# A nanobody against a Geothrix outer membrane protein

A phenylalanine on a loop, set between an aspartate and a leucine, was the landmark of this site on an outer membrane protein from Geothrix. The binder was a nanobody, numbered here sequentially along its chain. All structures and binding effects were computed, and none was tested experimentally.

Target: MTMRSAGLRLPASGLLAAGLLLAGAPGRAQDAATPWSMTVYLQQSWPKQTETNRQIKEVNAALGSSFKTWDDVANLNLGVQAFRDLNPRWKVGLELDYSRGKIDGATTLDTPAGPATLAFEQKYTVYADLLALAQFRPLGGNGRWIPFLQAGIGLAYEKDRTLLTLRNDFLDETLIQVDNSGWFPMFTVGAGVDVYFSHQRTWYAEVGVSYSWARLKHDVAASGALTPGTVRADTDSTGPNAWLGIGRKF

Starting binder: EVQLVESGGGLVQPGGSLRLSCAASGRTDGLRYMGWFRQAPGKGRELVASIRLSDDSTYYPDSVEGRFTISRDNAKRMVYLQMNSLRAEDTAVYYCAAFELGSIVDRRFYWGQGTQVTVSS

A model of the two together, with the target as the first chain:
């Protein structure tokens, strides 16, 4: 089984700190005309998924199959960040993002009743996060090219299913089914650059890289012919990311 | 180990009926499917009916659907094949089969000795 729980609870002080980060002062002392910004972005992630990928590789070795791992697919997120300028060097905000993904494969096993299809699927129907963010702009917020450093903390949510089936005319077996979901803490650090491309510096393109720590590890119920009972789910979304976005000041 | 013993074969006229029985003995707790196969002279074995032991779901190929019925009696560890509207092409040796799944790589089939069914005028 590829999913495990973190068992970590988000502390109440984390929620209060996120609230304080969002409570920005009015922009009276800086360029108060447009203190808000929003960015829509597309992110590529490279999650570790160490236990998940190890189990798939073991099945591939045992059967001579070539089921994909999470290293073999694009892991894309779509998201929105909203920020408030505190001063020329600092802004704070929120992130909401969403992803889904799937890996699958099939191979043929010989049986006396004819060849059977062994089919594998692991699907994330929802992966989402809600983060409080702080961004530091070491060269200030003025200019065409605005480099920045960024950190965030908050919660992620995952809902996924792992399914392994064996079928031919004689057999129709669900060998393994695991439905997993849960909330877990997430931390990220990153760096990037905003590039303003409109007159009056209203619109910008953004590119960045980050590293996230996020892991859901807990016991979940499993079913199927081969894994009745409880399994330890361990989904490790920890890893580097890269994103590209377009944003606007308000 | 699982042992399967078939009975109920014989000679019957076209349009007639037969009921085959299969007695399962030994360690039957791990069986997941049972079914019937047949083998006509000069042909390979073909599936005739299967039943999933967890919920009694059944499957039949087109050649016998509507004419043959598989059923079981859990208390007696018995599986039956009711064959109606028999045709000459149903003439074959009929084998009981059982399937046990231990792991992805440990898949076991058990076979009976077979029972002859002959349909002739």
């Amino acid at each position: 089984m590829t999913m495990r729980s973190a068992g970590l609870r988000l502390p109440a002080s984390g929620l209060l700190a996120a609230g304080l980060l969002l409570a920005g002062a009015p922009g009276r002392a800086q360029d108060a005309a447009t203190p808000w910004s929003m960015t829509v972005y597309l992110q590529q992630s490279w999650p570790k998924q160490t236990e998940t990928n190890r189990q798939i590789k073991e099945v591939n070795a045992a059967l001579g199959s070539s089921f994909k791992t999470w290293d073999d697919v694009a892991n894309l997120n779509l998201g929105v960040q909203a920020f408030r300028d505190l001063n020329p060097r600092w802004k704070v905000g929120l992130e909401l993002d969403y992803s889904r993904g799937k890996i699958d494969g099939a191979t043929t096993l010989d049986t006396p009743a004819g060849p059977a299809t062994l089919a594998f699927e692991q699907k994330y129907t929802v992966y989402a996060d809600l983060l409080a963010l702080a961004q530091f702009r070491p060269l200030g917020g003025n200019g065409r090219w605005i480099p920045f450093l960024q950190a965030g903390i908050g919660l992620a949510y995952e809902k996924d299913r792992t399914l392994l089936t064996l079928r031919n005319d004689f057999l129709d077996e669900t060998l393994i089914q695991v439905d997993n979901s849960g909330w877990f803490p997430m931390f990220t650090v990153g760096a990037g650059v905003d590039v303003y491309f409109s007159h009056q510096r209203t619109w910008y393109a953004e590119v960045g890289v980050s590293y996230s720590w996020a892991r859901l590890k807990h016991d979940v119920a499993a079913s199927g012919a081969l894994t009745p009972g409880t399994v330890r789910a361990d989904t490790d979304s920890t890893g580097p990311n890269a994103w590209l976005g377009i944003g606007r000041k308000f | 180990e699982v042992q399967l013993v078939e009975s109920g074969g014989g000679l019957v006229q076209p349009g007639g009926s037969l009921r085959l029985s299969c007695a399962a003995s030994g360690r039957t707790d791990g069986l997941r499917y049972m079914g019937w196969f047949r083998q006509a002279p000069g042909k390979g074995r073909e599936l005739v009916a299967s039943i999933r032991l967890s919920d009694d779901s059944t499957y039949y190929p087109d050649s016998v659907e509507g004419r043959f019925t598989i059923s079981r009696d859990n208390a007696k560890r018995m599986v039956y094949l009711q064959m109606n509207s028999l045709r000459a092409e149903d003439t074959a040796v009929y084998y009981c089969a059982a399937f046990e799944l231990g792991s992805i790589v440990d898949r076991r089939f058990y076979w009976g000795q077979g029972t002859q069914v002959t349909v002739s005028s």

At the outset, framework and CDR residues of the binder surrounded that landmark, the target's Phe170. Each step mutated the running best, initially this starting binder. Mutated residues always belong to the binder, and the residues they touch to the target.

## 1. Y59K/L101P

Tyr59 in CDR2 rested on the target's Asp169, and Leu101 in CDR3 on Leu226. The pair seemed to help predicted binding and became the running best. Lys59 hydrogen-bonded to the Asn168 backbone, while Pro101 touched both Ala225 and Leu226. Broader hydrophobic packing by CDR3 may have outweighed hydrogen bonds lost elsewhere, but neither mutation could be credited alone.

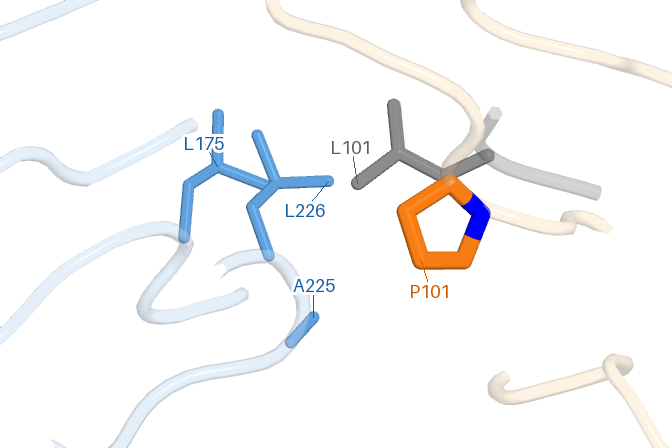
L101P beside Leu175, Ala225 and Leu226, with the old side chain gray, the new one orange and target residues blue. The close-ups each come from a single predicted structure, whose polar contacts are dashed; the text counts only contacts that most of the models share.

## 2. K59R

Lys59 bonded to the target's Asn168 backbone. With arginine engineered in, the binder was predicted to be an essentially unchanged partner, and lysine stayed. Arg59 added a backbone hydrogen bond to Leu171 and packing on Asp169, yet either long, basic side chain apparently sufficed.

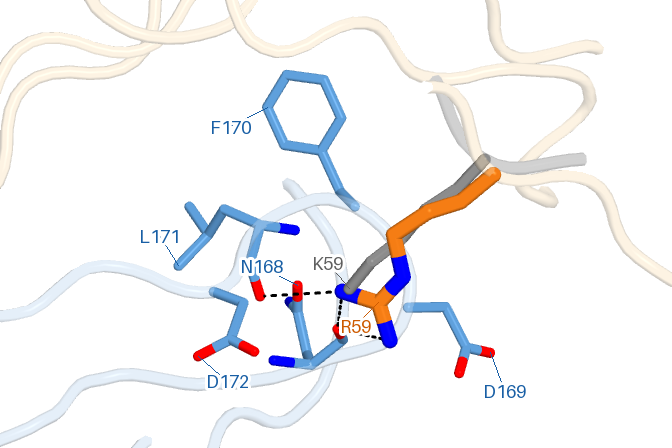
K59R near target Asn168, Asp169 and Leu171.

## 3. F99I/I104T

In CDR3, Phe99 lay against the target's Leu166, Phe170 and Leu171, and Ile104 against Val59 and Leu164. Predicted recognition was far poorer than in the running best. No reliable pose emerged. Both mutations reduced hydrophobic surface, and either might have been responsible.

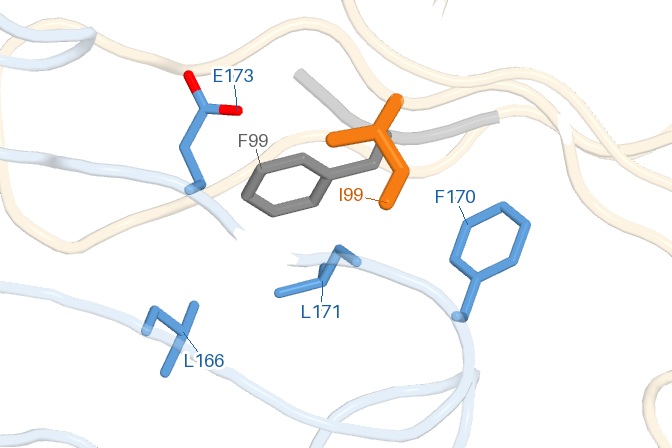
F99I with target Leu166, Phe170 and Leu171.

## 4. F99L

This time only Phe99, with the same hydrophobic partners, changed. The predicted effect was that binding got much weaker, again without a dependable pose. Leucine is hydrophobic too, so the ring's size and flat shape probably mattered.

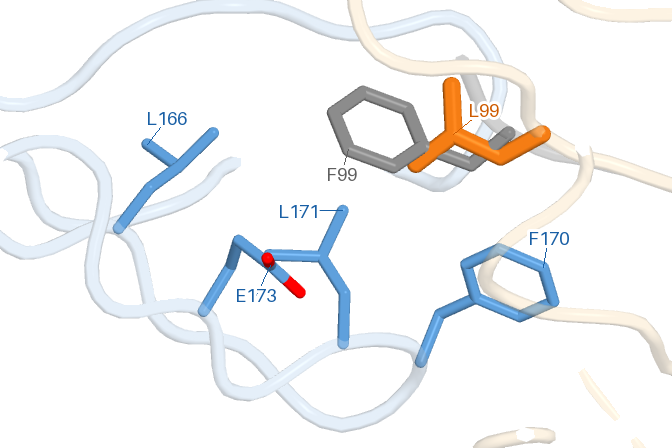
F99L among target Leu166, Phe170 and Leu171.

## 5. G35P

Gly35 in CDR1 only grazed the target's Phe170. With proline in place, the modelled target was engaged far worse than by the running best. Pro35 packed on Phe170, but CDR3 lost contacts with Val59, Leu166 and Leu171. The added ring may have crowded the site or strained the binder's backbone.

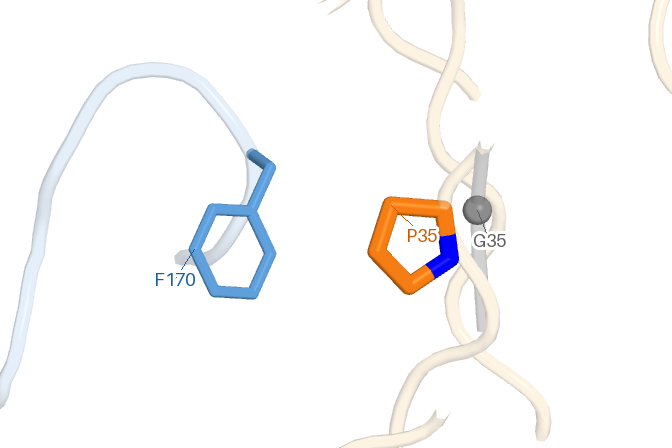
G35P next to target Phe170.

## 6. Y33T

Tyr33 in CDR1 spanned the target's Phe170 through Glu173 and bonded to the Asp172 backbone. The variant was predicted to associate more readily and became the running best. Thr33 kept Phe170 and Leu171 and hydrogen-bonded to Glu173. Removing the bulky ring plausibly made room for the binder's Arg52, which gained a salt bridge and a backbone hydrogen bond with Asp172.

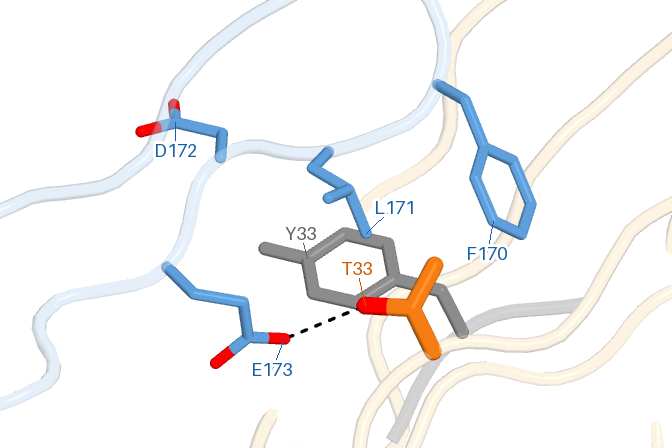
Y33T along target Phe170, Leu171, Asp172 and Glu173.

## 7. T33E/P101L

Thr33 bonded to the target's Glu173, and Pro101 touched Ala225 and Leu226. The pair seemed not to matter for predicted binding and was not kept. Glu33 bonded to the Asp172 backbone but brought a negative charge near Glu173, while Leu101 packed on Leu175 and Leu226. Gains and losses may have cancelled.

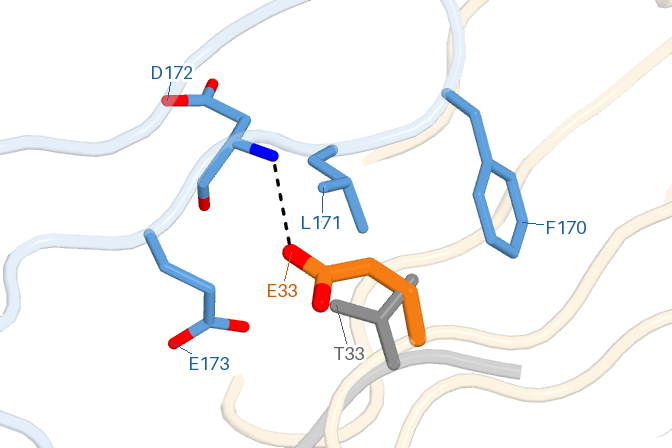
T33E near target Asp172 and Glu173.

## 8. G35Q/I104V

Gly35 hardly reached the target's Phe170, while Ile104 packed on Val59, Leu63 and Leu164. These mutations made the binder a looser partner in the models. Gln35 made little contact, Val104 lost Leu63, and the binder's Thr33 and Phe37 came away from Phe170. Crowding at position 35 was a plausible cause, though not an isolated one.

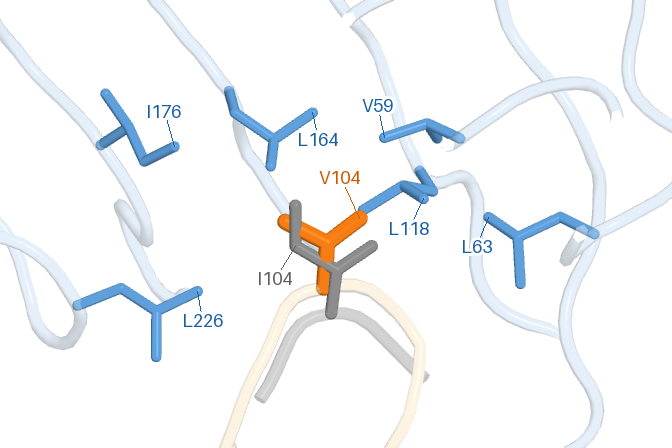
I104V with target Val59, Leu63 and Leu164.

## 9. F99V/S103I

Phe99 now touched the target's Leu166, Leu171 and Glu173, while Ser103 in CDR3 skimmed Leu226. Computed recognition fell far below that of the running best. The pose shifted, with Val99 on Phe170 and Leu171, Ile103 scarcely reaching Ala225, and the binder's Thr33 losing its hydrogen bond. Given step 4, the missing ring was the likelier cause.

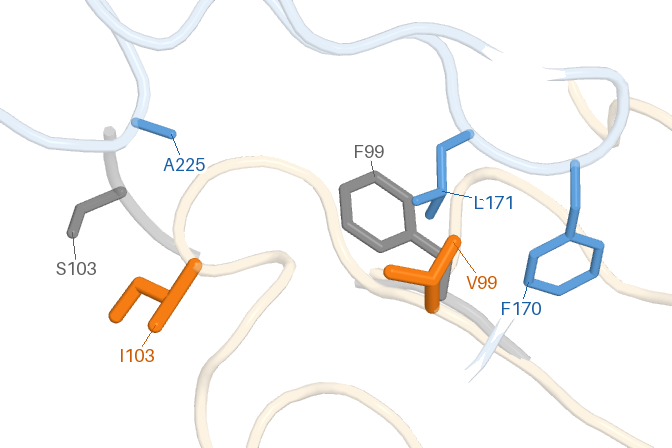
F99V/S103I near target Phe170, Leu171 and Ala225, with the old binder laid onto the new pose.

## 10. P101F/I104V

Pro101 sat on the target's Ala225 and Leu226, and Ile104 on Val59, Leu63 and Leu164. Binding was predicted to get weaker. Phe101 reached Leu166, Leu175 and Leu226, but Val104 retained only Leu63. The large ring may have nudged the rest of CDR3 out of position.

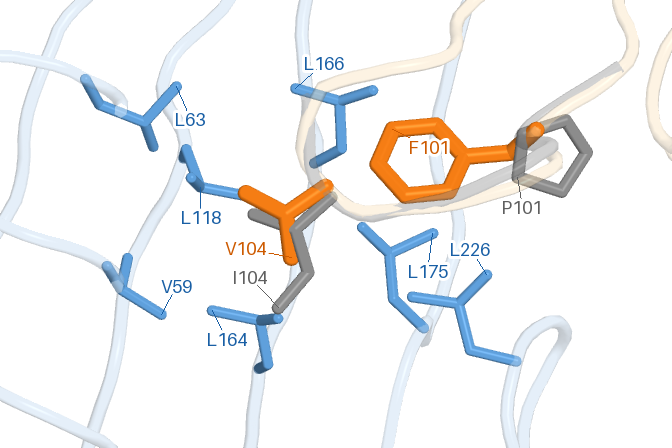
P101F/I104V among target Val59, Leu63, Leu164, Leu166, Leu175 and Leu226.

## 11. S50T/F99L

Ser50 in CDR2 packed on the target's Phe170 and bonded to its backbone, while Phe99 touched Leu166, Leu171 and Glu173. With both replaced, predicted engagement was far worse, and no trustworthy pose was found. F99L had done this alone in step 4, so little could be learned about threonine.

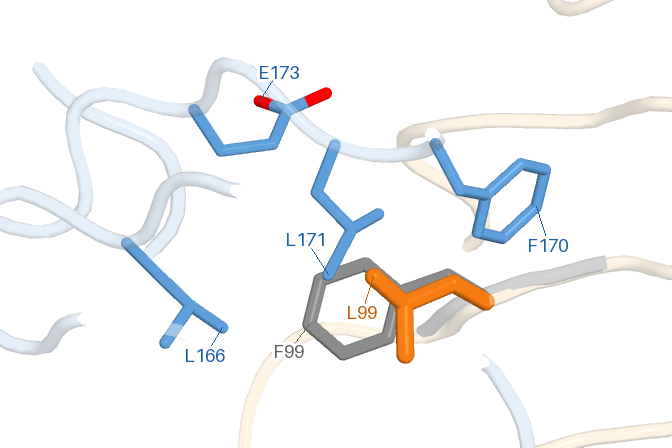
F99L near target Leu166, Phe170 and Leu171, with the variant laid onto the earlier pose.

## 12. I104W

Ile104 occupied the patch formed by the target's Val59, Leu63 and Leu164. The tryptophan variant was expected to associate less readily. Trp104 kept the helical Val59 and Leu63 but traded Leu164 for Leu226, suggesting it was too bulky to sit as isoleucine had.

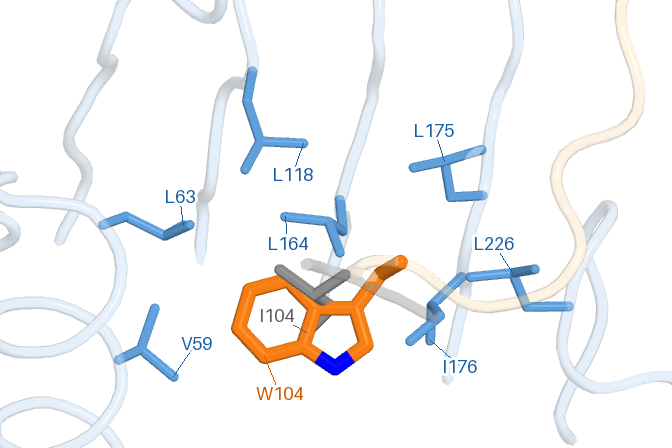
I104W with target Val59, Leu63, Leu164 and Leu226.

## 13. G102L/V105T

In CDR3, Gly102 brushed the target's Leu226, and Val105 packed on Ala62 and Leu63. The pair appeared to help binding in the models and became the running best. Leu102 and Thr105 made only marginal contact with those same residues, and the binder's Pro101 lost Ala225. The contacts did not explain the gain, and neither mutation was tried alone.

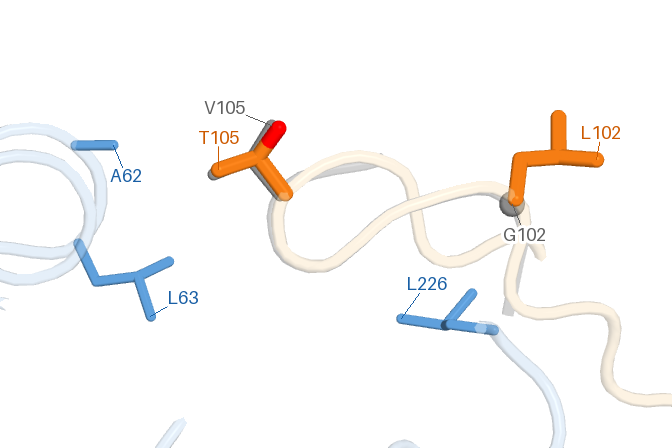
G102L/V105T near target Ala62, Leu63 and Leu226.

## 14. R52D/P101V

Arg52 in CDR2 formed a salt bridge and backbone hydrogen bond with the target's Asp172 and touched Glu173, while Pro101 now rested on Leu175. The variant was predicted to be a looser partner. Val101 kept Leu175 and added Leu226, but Asp52 lost the Asp172 bonds and sat near the like-charged Glu173. Charge reversal was the more probable cause.

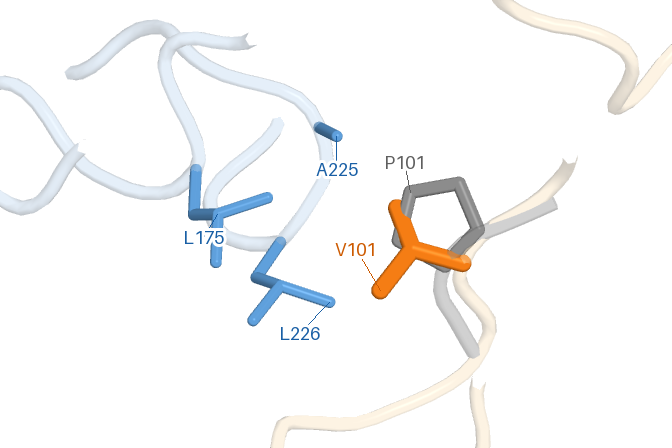
P101V beside target Leu175, Ala225 and Leu226.

## 15. I104N

Ile104 still packed on the target's Val59, Leu63 and Leu164. With asparagine, modelled recognition was poorer than in the running best. Asn104 held no lasting contact, and CDR3 also lost Leu175 and the target's Leu109. A polar amide presumably had little to gain on this oily patch.

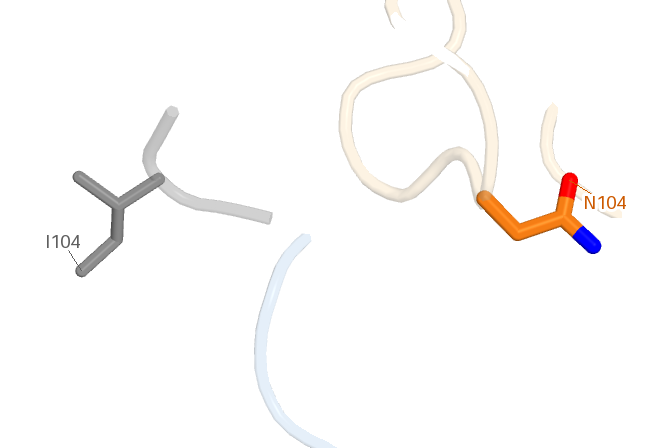
I104N, with the old binder laid onto the new pose and no target residue close enough to draw.

## 16. I104V/R107K

Ile104 covered the same patch, and Arg107 in CDR3 leaned on the target's Leu109. Predicted binding became neither stronger nor weaker, and the pair was not kept. Val104 held Val59 and Leu164, while Lys107 moved to Leu166. Valine thus seemed tolerable, hinting that its companion mutations had driven the losses in steps 8 and 10.

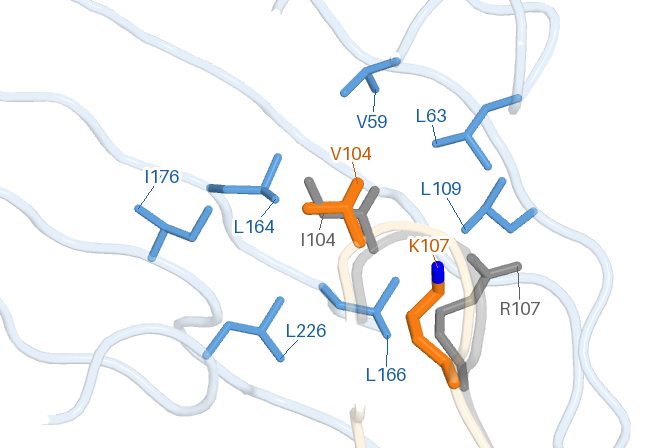
I104V/R107K with target Val59, Leu63, Leu109, Leu164 and Leu166.

## 17. K59L/F109H

Lys59 now bonded to the target's Asn168 and Leu171 backbones and touched Asp169. Phe109 in CDR3 packed on the target's Thr111, Pro112, Ala113, Phe170 and Leu171. With both changed, the target was predicted to be engaged far worse, and no convincing pose remained. Leucine's side chain cannot hydrogen-bond and histidine is more polar than phenylalanine, so either could have contributed.

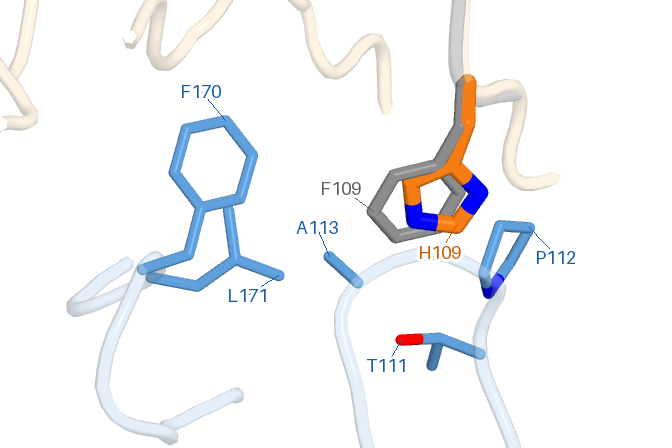
F109H near target Thr111, Pro112, Ala113, Phe170 and Leu171, with the variant laid onto the earlier pose.

## The resulting design

The overall best came from step 13 and carried Y33T/Y59K/L101P/G102L/V105T. It was predicted to bind far better than the starting binder, with a confidently modelled interface.

Final binder: EVQLVESGGGLVQPGGSLRLSCAASGRTDGLRTMGWFRQAPGKGRELVASIRLSDDSTKYPDSVEGRFTISRDNAKRMVYLQMNSLRAEDTAVYYCAAFEPLSITDRRFYWGQGTQVTVSS

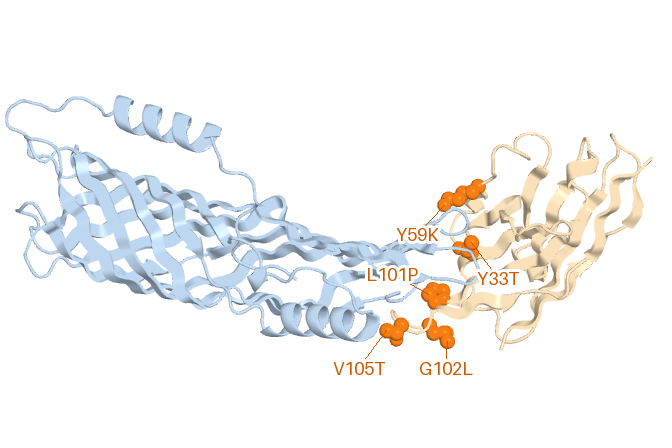
The final complex, with the target pale blue, the binder pale orange and side chains that differ from the start as orange spheres.

## What this target wants

The predictions favored enclosing the target's Phe170 and Leu171 with hydrophobic side chains. Binder Phe99 had the strongest support, with Phe109 apparently bridging to the target's Thr111–Ala113 loop. The binder's Phe37, Leu47 and Ser50 completed the surround, though their individual worth was not established.

Along the target's acidic edge, the models favored threonine at binder position 33, arginine at 52, and lysine or arginine at 59. The target's Val59, Leu63 and Leu164 suited a medium, branched hydrocarbon at binder position 104. Pro101, Leu102 and Thr105 arrived only in pairs of mutations, so their separate contributions remained uncertain.

The predictions argued against aliphatic replacements for the binder's Phe99, proline at 35, and very bulky or polar residues at 104. More tentatively, they also disfavored glutamine at 35, phenylalanine at 101 and a negative charge at 52.